Reading the interface between a minibinder and a methyltransferase

A phenylalanine stands out from a strand of this Actinomycetes methyltransferase, where a helix, a loop and a strand of a 66-residue minibinder gather around it. The binder pairs its own strand with the target's and lays two helices on the neighbouring surface.

Target: MTNEGSHGLSTSSTARTPEPRAPRSLWDLYCGVGGFAMHAASAQIPQVTGIEVSDQAIACAKTAAHAMGLSKDHVTFLSADATQWVRSRDVTAPDVIVVNPPRRGIGKELANWINASGVPRVIYSSCNPDSLVKDLTHLGNYTVEQARLFDMFPHTQHAEVAVLLKRRHESTL

Starting binder: MKRLTDDELVEYLFDYLAEQSRYAYIYNPETGEIIAPEEPDRSPEWERRMARKVERLLRRYKEANR

The two are predicted to dock like this:
Amino acid sequence: MTNEGSHGLSTSSTARTPEPRAPRSLWDLYCGVGGFAMHAASAQIPQVTGIEVSDQAIACAKTAAHAMGLSKDHVTFLSADATQWVRSRDVTAPDVIVVNPPRRGIGKELANWINASGVPRVIYSSCNPDSLVKDLTHLGNYTVEQARLFDMFPHTQHAEVAVLLKRRHESTL
Amino acid sequence: MKRLTDDELVEYLFDYLAEQSRYAYIYNPETGEIIAPEEPDRSPEWERRMARKVERLLRRYKEANR
């Protein structure tokens, strides 16, 4: 498909009438039963894709989305491996990627793909600071804008850390 | 809710993660400050320990990105 069927949106006072901005989009890689993805779809993100390897979790997510009245056109849940799914795509990356991986992290392949993707913002929720740090070494095009600690298990050493990553803007001059 | 900008929406979603935990603490990596919940059930020693863990995490990240 080409962009011939679309008109570029030109900023400000140009004479051209640009195309409407594409709908906001989000990928929730490792979405589990889809709680975060469904919240995002309900907020102001009309195109949400949830990826999770567990068929059972995806079935739960679809049932919950239906019960909430969320359209299949707006939120899609797929049972797949996150790394293989992003690499098999030939489409524009989303406005936001969310990852909430298991203890081993997202791995080098997926991290490198995200780093090259041009996605403006990434939310990485981690149950393992060590794998988070390893994965971040492959995300050099991003800076950590915020970090949050969640105390999921009071009176233990366990904590979840979420980081908000923003894509760097480099001056080439 | 009213229409958010892209930055506001992403921050809203990121803040929503904190609502998944009753005891979410906010760490500012530029100042090192921890903002506790209004009604924390954690001691100041616990907060300092968590701040050091997050600071160590972010320092390793900065070193890896040099």
């Amino acid at each position: 498909m080409t962009n011939e069927g679309s008109h570029g949106l030109s900023t400000s006072s140009t004479a051209r009438t640009p195309e409407p901005r594409a709908p906001r989009s989000l990928w929730d890689l490792y979405c589990g039963v889809g709680g975060f993805a469904m919240h995002a779809a309900s907020a102001q993100i009309p195109q949400v894709t949830g990826i999770e390897v567990s068929d059972q979790a995806i079935a739960c997510a679809k049932t919950a989305a239906h019960a909430m009245g969320l359209s299949k056109d707006h939120v899609t849940f797929l049972s797949a491996d996150a790394t293989q799914w992003v690499r098999s795509r030939d489409v524009t990356a989303p406005d936001v990627i969310v990852v909430n991986p298991p203890r081993r992290g997202i791995g080098k392949e997926l991290a490198n793909w995200i780093n090259a993707s041009g996605v403006p913002r990434v939310i990485y929720s981690s149950c393992n600071p060590d794998s988070l740090v390893k994965d971040l070494t492959h995300l050099g095009n991003y800076t950590v804008e915020q970090a949050r600690l969640f105390d999921m298990f009071p009176h233990t050493q366990h904590a979840e850390v979420a980081v908000l990553l923003k894509r760097r803007h480099e001056s080439t001059l | 809710m009213k229409r958010l900008t892209d930055d506001e929406l992403v921050e809203y979603l990121f803040d929503y993660l904190a609502e998944q935990s009753r005891y979410a603490y906010i760490y500012n990596p530029e100042t090192g400050e921890i903002i506790a919940p209004e009604e924390p059930d954690r001691s100041p020693e616990w907060e300092r320990r968590m701040a050091r863990k997050v600071e160590r995490l972010l320092r390793r990240y900065k070193e890896a990105n040099r």

All structures and binding effects described here are predicted by computation, and none is measured. Mutations always refer to the binder. Each candidate is built from and compared with the running best, initially the starting binder, and its mutations are kept only if it comes out ahead.

Problem: What does D7Y+Y12I do to the starting binder?

Solution: Predicted affinity decreases. Binder Asp7 originally forms a salt bridge with target Arg121, and binder Tyr12 hydrogen-bonds to target His39. The candidate cannot be placed reliably, but losing the charge and the hydroxyl behind those bonds is a plausible cause.

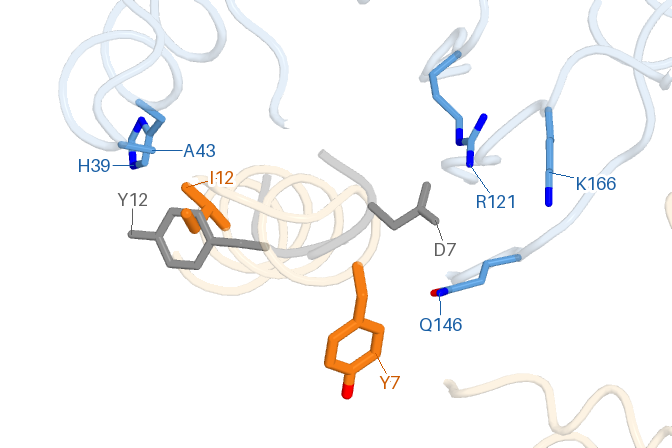
D7Y+Y12I near target His39 and Arg121, with old side chains gray, new ones orange and target residues blue. In every panel, a dashed line is a polar contact in that particular model; the text counts only contacts that most of the models share.

Problem: How does E47L+M50L fare?

Solution: It comes out ahead in the prediction and becomes the running best. Binder Glu47 has no lasting partner, whereas leucine there meets target Leu149 and Asp151. Binder Leu50 keeps target Leu149 and trades Ala159 for Pro129. Together they probably cover this largely nonpolar patch better.

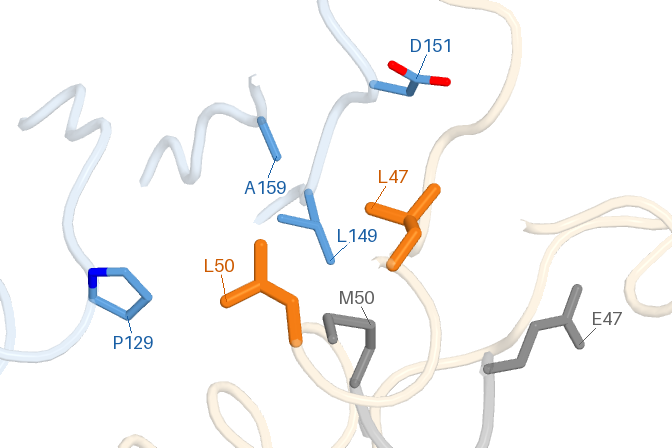
E47L+M50L by target Pro129, Leu149 and Asp151, with the old binder overlaid on the new pose.

Problem: What follows from D6E+K53M?

Solution: Computed binding goes down sharply, leaving no trustworthy pose. Methionine cannot replace binder Lys53's salt bridge to target Asp130, a likely cost. Binder Asp6 only grazes target Arg121, though lengthening it may also matter.

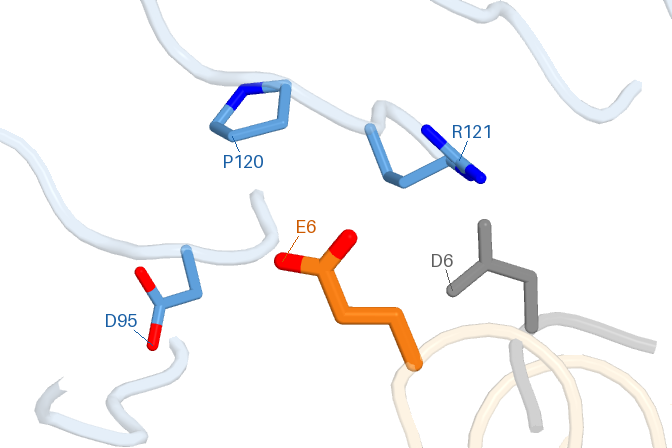
D6E near target Asp95, Pro120 and Arg121.

Problem: Where does L17E+Y23F+V54M land?

Solution: Behind in the prediction, with its placement uncertain. In the running best, binder Leu17 rests on target Phe36, binder Val54 on target Pro129 and Val161, and binder Tyr23 pairs backbones with target Asp151. A charge beside the target's aromatic ring may be costly, as may crowding by methionine.

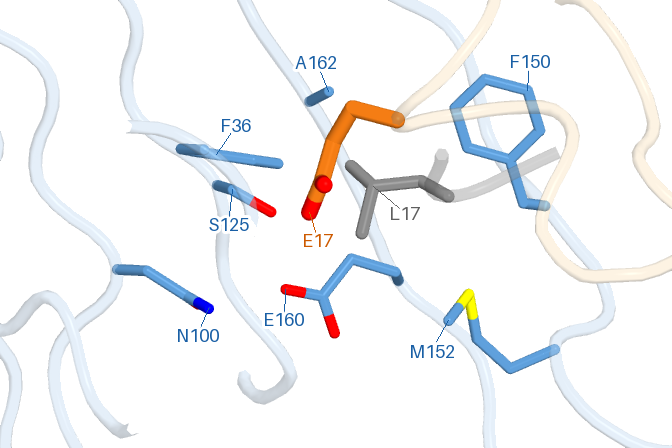
L17E near target Phe36, Phe150 and Glu160, with the candidate overlaid on the earlier pose.

Problem: What is the effect of R22E+Y23H+L57A?

Solution: Predicted affinity increases, so all three stay. Binder position 22 gives up its salt bridge to target Asp151, binder His23 lies against that aspartate in place of a backbone bond, and binder Ala57 keeps target Val133 but loses Pro129. These changes hardly explain a gain; new backbone hydrogen bonds from binder Leu4 to target Arg24 and Gln44 may contribute.

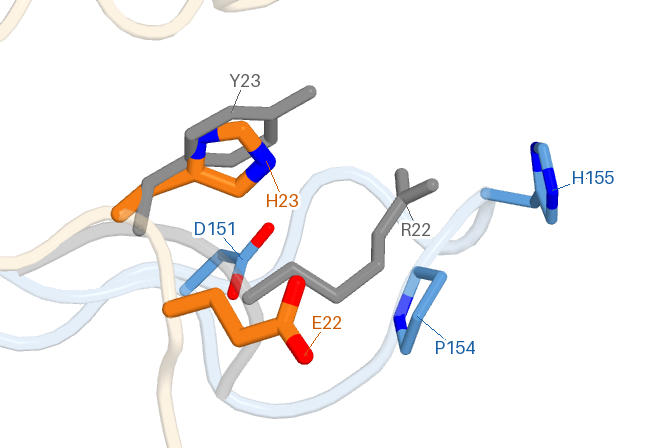
R22E+Y23H beside target Asp151 and Pro154.

Problem: How does E11D+R66Q compare?

Solution: Computed binding goes up greatly, making this the running best. The shorter binder Asp11 hydrogen-bonds to target Gln146, though it remains near the like-charged Glu145. Binder Gln66 merely brushes target Arg168, where arginine had no stable contact. Binder Tyr61 also gains target Leu139 and Tyr142, so the benefit may be distributed.

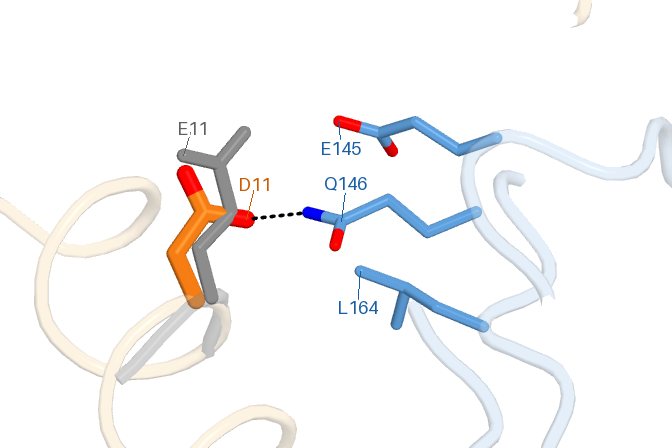
E11D beside target Glu145 and Gln146.

Problem: What happens with F14Y+Y16F+Q66R?

Solution: The candidate falls far behind in the prediction. Binder Phe14 sits among target Ile123, Ala162, Val163 and Leu164; tyrosine instead moves toward target Phe36 and Phe150 and hydrogen-bonds to Ser125, as the pose shifts. Its hydroxyl may suit the original nonpolar pocket poorly. Binder positions 16 and 66 keep their partners.

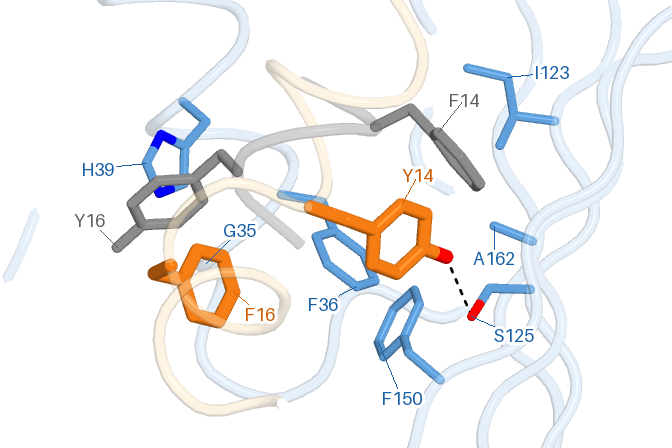
F14Y+Y16F near target Phe36, Ile123 and Ser125, with the old binder overlaid on the new pose.

Problem: What does H23Y+L47E+R60E bring?

Solution: A large decrease in predicted affinity, and no dependable pose. Binder His23 and Arg60 lack lasting contacts here, while binder Leu47 covers target Leu149. Returning a charge to that greasy spot is the likeliest cause, though it is not tested alone.

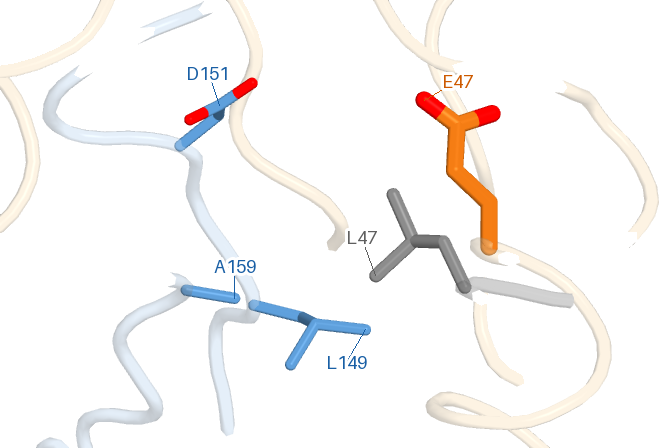
L47E near target Leu149 and Asp151.

Problem: Which way does A24E+E45L move things?

Solution: Computed binding drops steeply. Binder Glu24 keeps alanine's contact with target Phe150 and adds a salt bridge to Arg148, while binder position 45 engages nothing steadily either way. These contacts do not explain the drop, although binder Tyr12 loses its hydrogen bond to target His39.

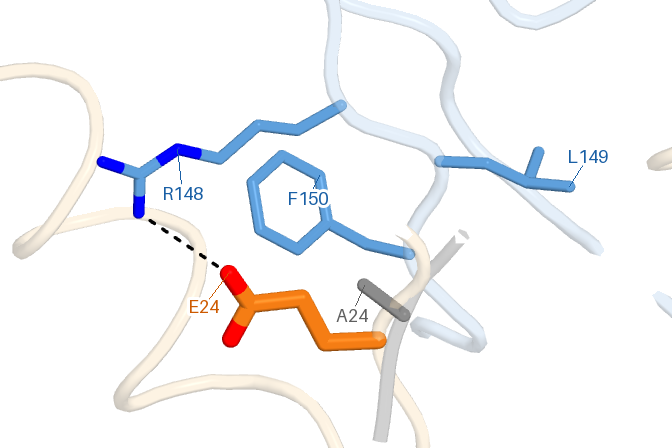
A24E beside target Arg148 and Phe150.

Problem: How does Y16L+P29V perform?

Solution: It comes out far behind in the prediction and has no clear placement. Binder Tyr16 lies against target Phe36 and His39, ring contacts that leucine may not match. Binder Pro29 only skims target Val144 and Glu145, but its rigidity could support the loop.

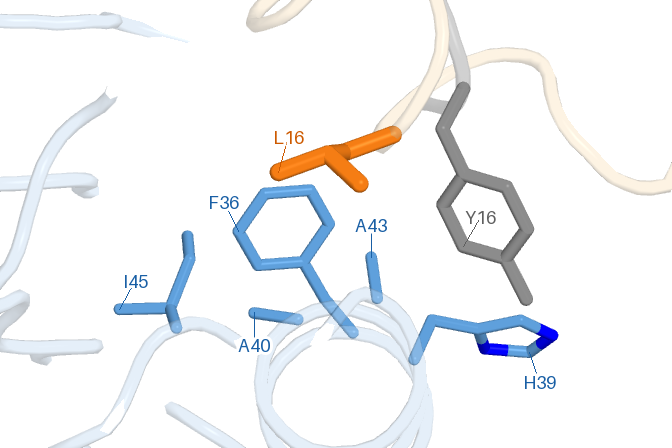
Y16L near target Phe36 and His39.

Problem: What results from A18Y+Y61S?

Solution: Predicted affinity decreases greatly. Binder Tyr61 nestles among target Leu136, Leu139, Tyr142, Thr143 and Val144, hydrogen-bonding to the backbone there; serine scarcely reaches Leu136. Emptying this pocket probably outweighs binder Tyr18's new packing against target Arg148 and Phe150.

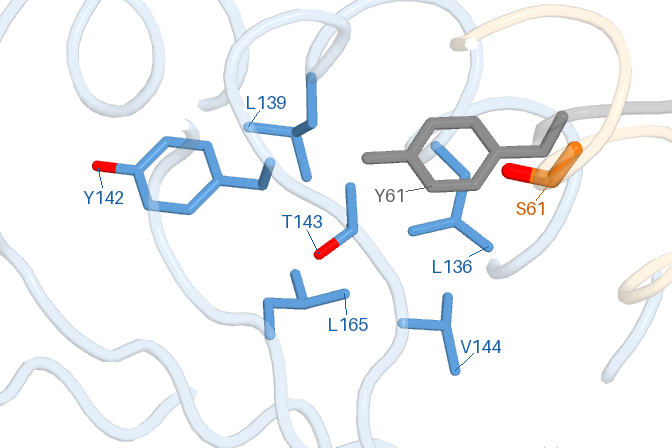
Y61S among target Leu136, Leu139 and Tyr142.

Problem: Where does Y27W+W46L stand?

Solution: Far behind in the prediction. Binder Trp46 spans target Asp151, Gln157, His158 and Ala159, whereas leucine just grazes Gln157, suggesting that this surface needs a broad ring. Binder Trp27 preserves the backbone bond to target Ala147 but exchanges Val144 for Leu149.

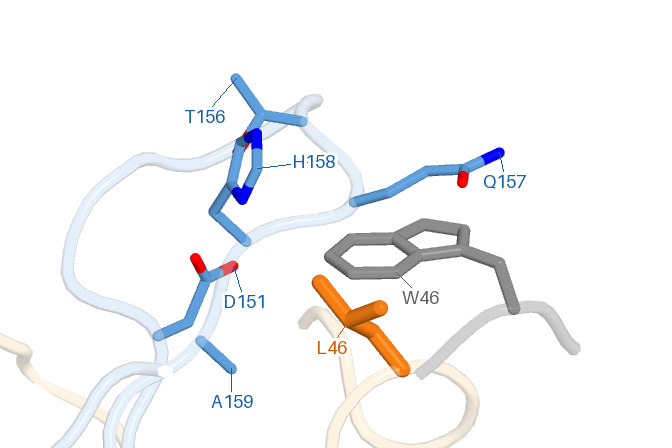
W46L by target Gln157 and His158, with the old binder overlaid on the new pose.

Problem: What does K2R+D6V+A24E do?

Solution: Computed binding goes up, and the candidate becomes the running best in a shifted pose. Binder position 6 trades a salt bridge with target Arg24 for packing against Pro23 and Arg121 and a backbone bond to Arg21. Binder Arg2 brushes target Ala43 and Gln44. Binder Glu24 again pairs with target Arg148; having appeared in both a loss and a gain, it earns no separate verdict.

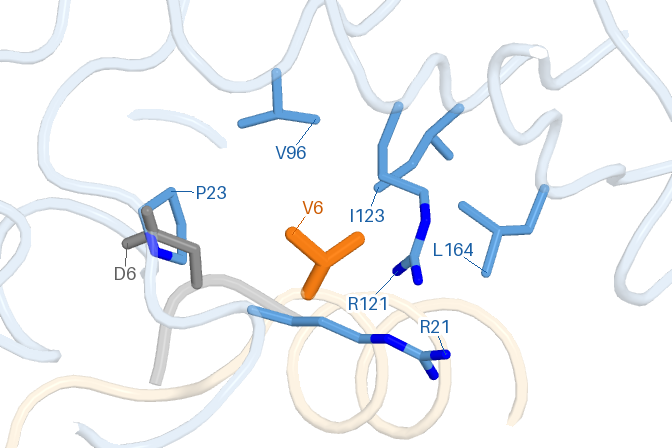
D6V by target Arg21, Pro23 and Arg121, with the old binder overlaid on the new pose.

Problem: How does D7R+S21A+P29V fare?

Solution: Predicted affinity falls sharply. Reversing binder Asp7's charge removes its salt bridge to target Arg121 and hydrogen bond to Gln146, a probable cost. Binder Ala21 retains target Phe150, and binder Val29 presses closer to target Val144, Glu145 and Gln146 without rescuing the candidate.

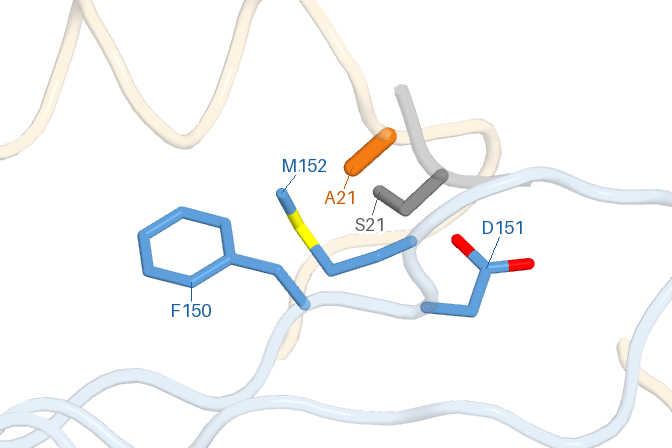
S21A near target Phe150 and Met152.

Problem: What comes of V6I+Y61F?

Solution: Computed binding goes far down. Binder Phe61 fills the same pocket as tyrosine but lacks the hydroxyl that bonds to the backbone of target Leu139 and Tyr142. Binder Ile6 gains target Val96 yet loses the backbone bond to Arg21. Either loss could be responsible.

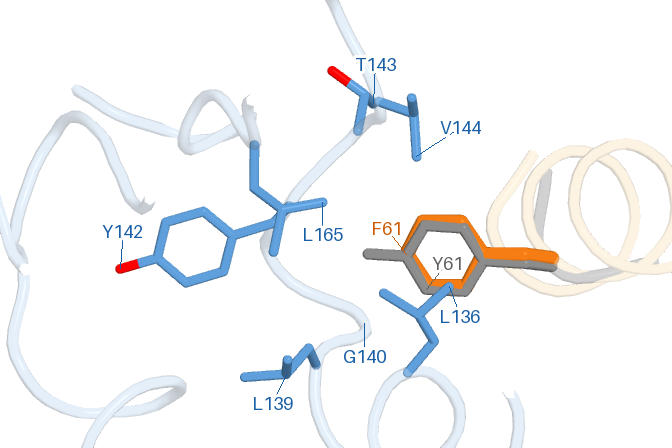
Y61F among target Leu136, Leu139 and Tyr142.

Problem: How does M1V+L50F compare?

Solution: It comes out behind in the prediction. Binder Phe50 adds target Cys127, Ala159 and Glu160 to leucine's partners, and binder Val1 settles against target Gln44. Meanwhile binder Arg3 loses hydrogen bonds to the backbone of target Ala22 and Pro23, which may offset the extra packing.

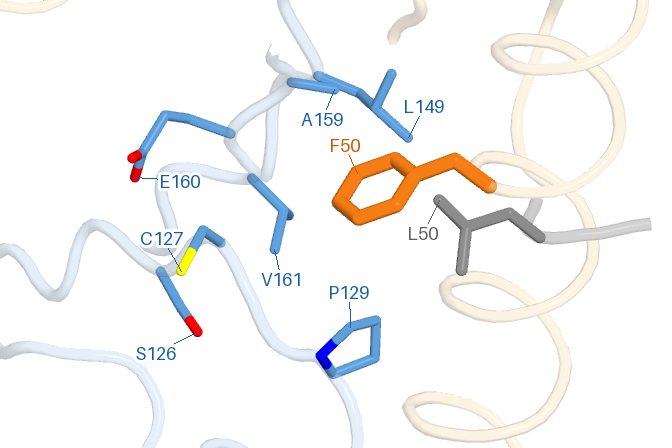
L50F among target Cys127, Pro129 and Leu149.

Problem: What is the effect of Y16L+S21A+E45L?

Solution: Predicted affinity decreases. Binder Leu16 reaches target His39 where tyrosine now has no lasting contact, binder Ala21 stays on target Phe150, and binder Leu45 remains unengaged. The cause is unclear, though binder Phe14 loses touch with target Phe150.

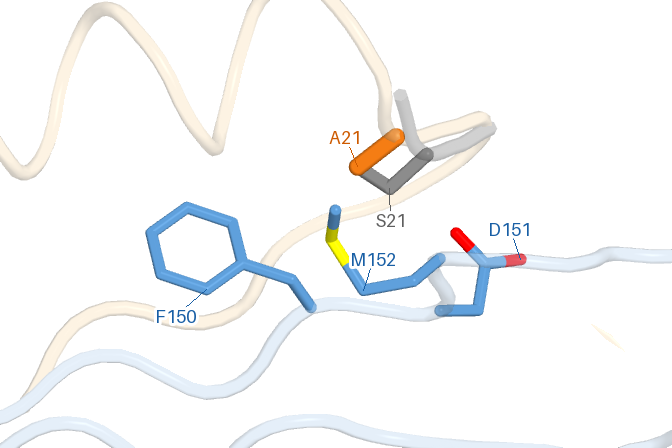
S21A beside target Phe150, Asp151 and Met152.

Problem: What happens with D7R+S21A?

Solution: Computed binding goes down. Binder Arg7 finds a salt bridge with target Glu145, apparently a poor exchange for aspartate's bonds to Arg121 and Gln146. Binder Ala21 keeps target Phe150 but may share the blame. The steeper fall when P29V accompanies this pair suggests that replacing the proline carries its own cost.

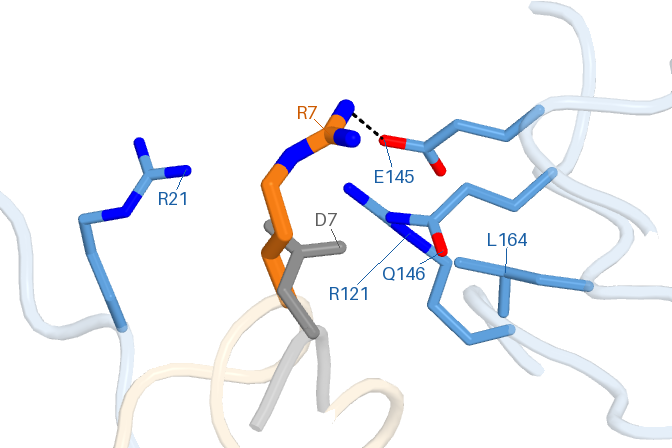
D7R near target Arg121, Glu145 and Gln146.

The best design overall carries K2R+D6V+E11D+R22E+Y23H+A24E+E47L+M50L+L57A+R66Q. It comes out far ahead of the start in the prediction, with a confidently modelled interface.

Final binder: MRRLTVDELVDYLFDYLAEQSEHEYIYNPETGEIIAPEEPDRSPEWLRRLARKVERALRRYKEANQ

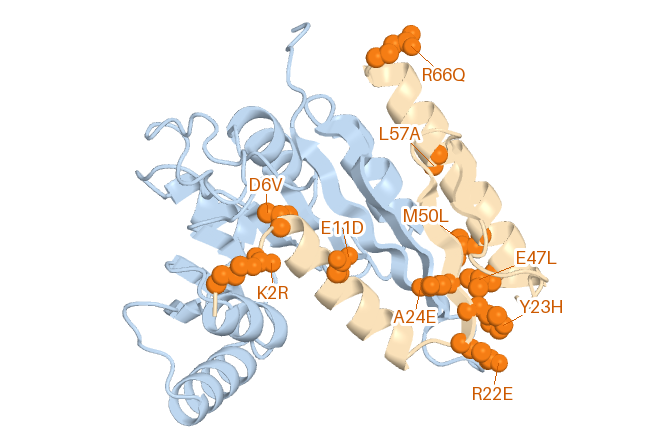
The final complex, with the target pale blue, the binder pale orange and side chains that differ from the start as orange spheres.

The predictions favor a binder whose strand pairs backbones with target Asp151, Leu149 and Ala147 through positions 23, 25 and 27, with nonpolar packing on both flanks. In the first helix they favor valine at 6 against target Pro23, aspartate at 7 for target Arg121 and Gln146, phenylalanine at 14 by target Ala162, and leucine at 17 near target Phe150. In the second they favor tryptophan at 46 over target Gln157 and Ala159, leucines at 47 and 50 on target Leu149, lysine at 53 for target Asp130, and tyrosine at 61, whose ring and hydroxyl both engage the pocket by target Tyr142.

They disfavor candidates that put acids at binder positions 17 or 47, shrink 46 or 61, enlarge 50, replace the charges at 7 or 53, add a hydroxyl at 14, remove one at 61, or give up Pro29. Because the mutations come in groups, these individual preferences remain inferences.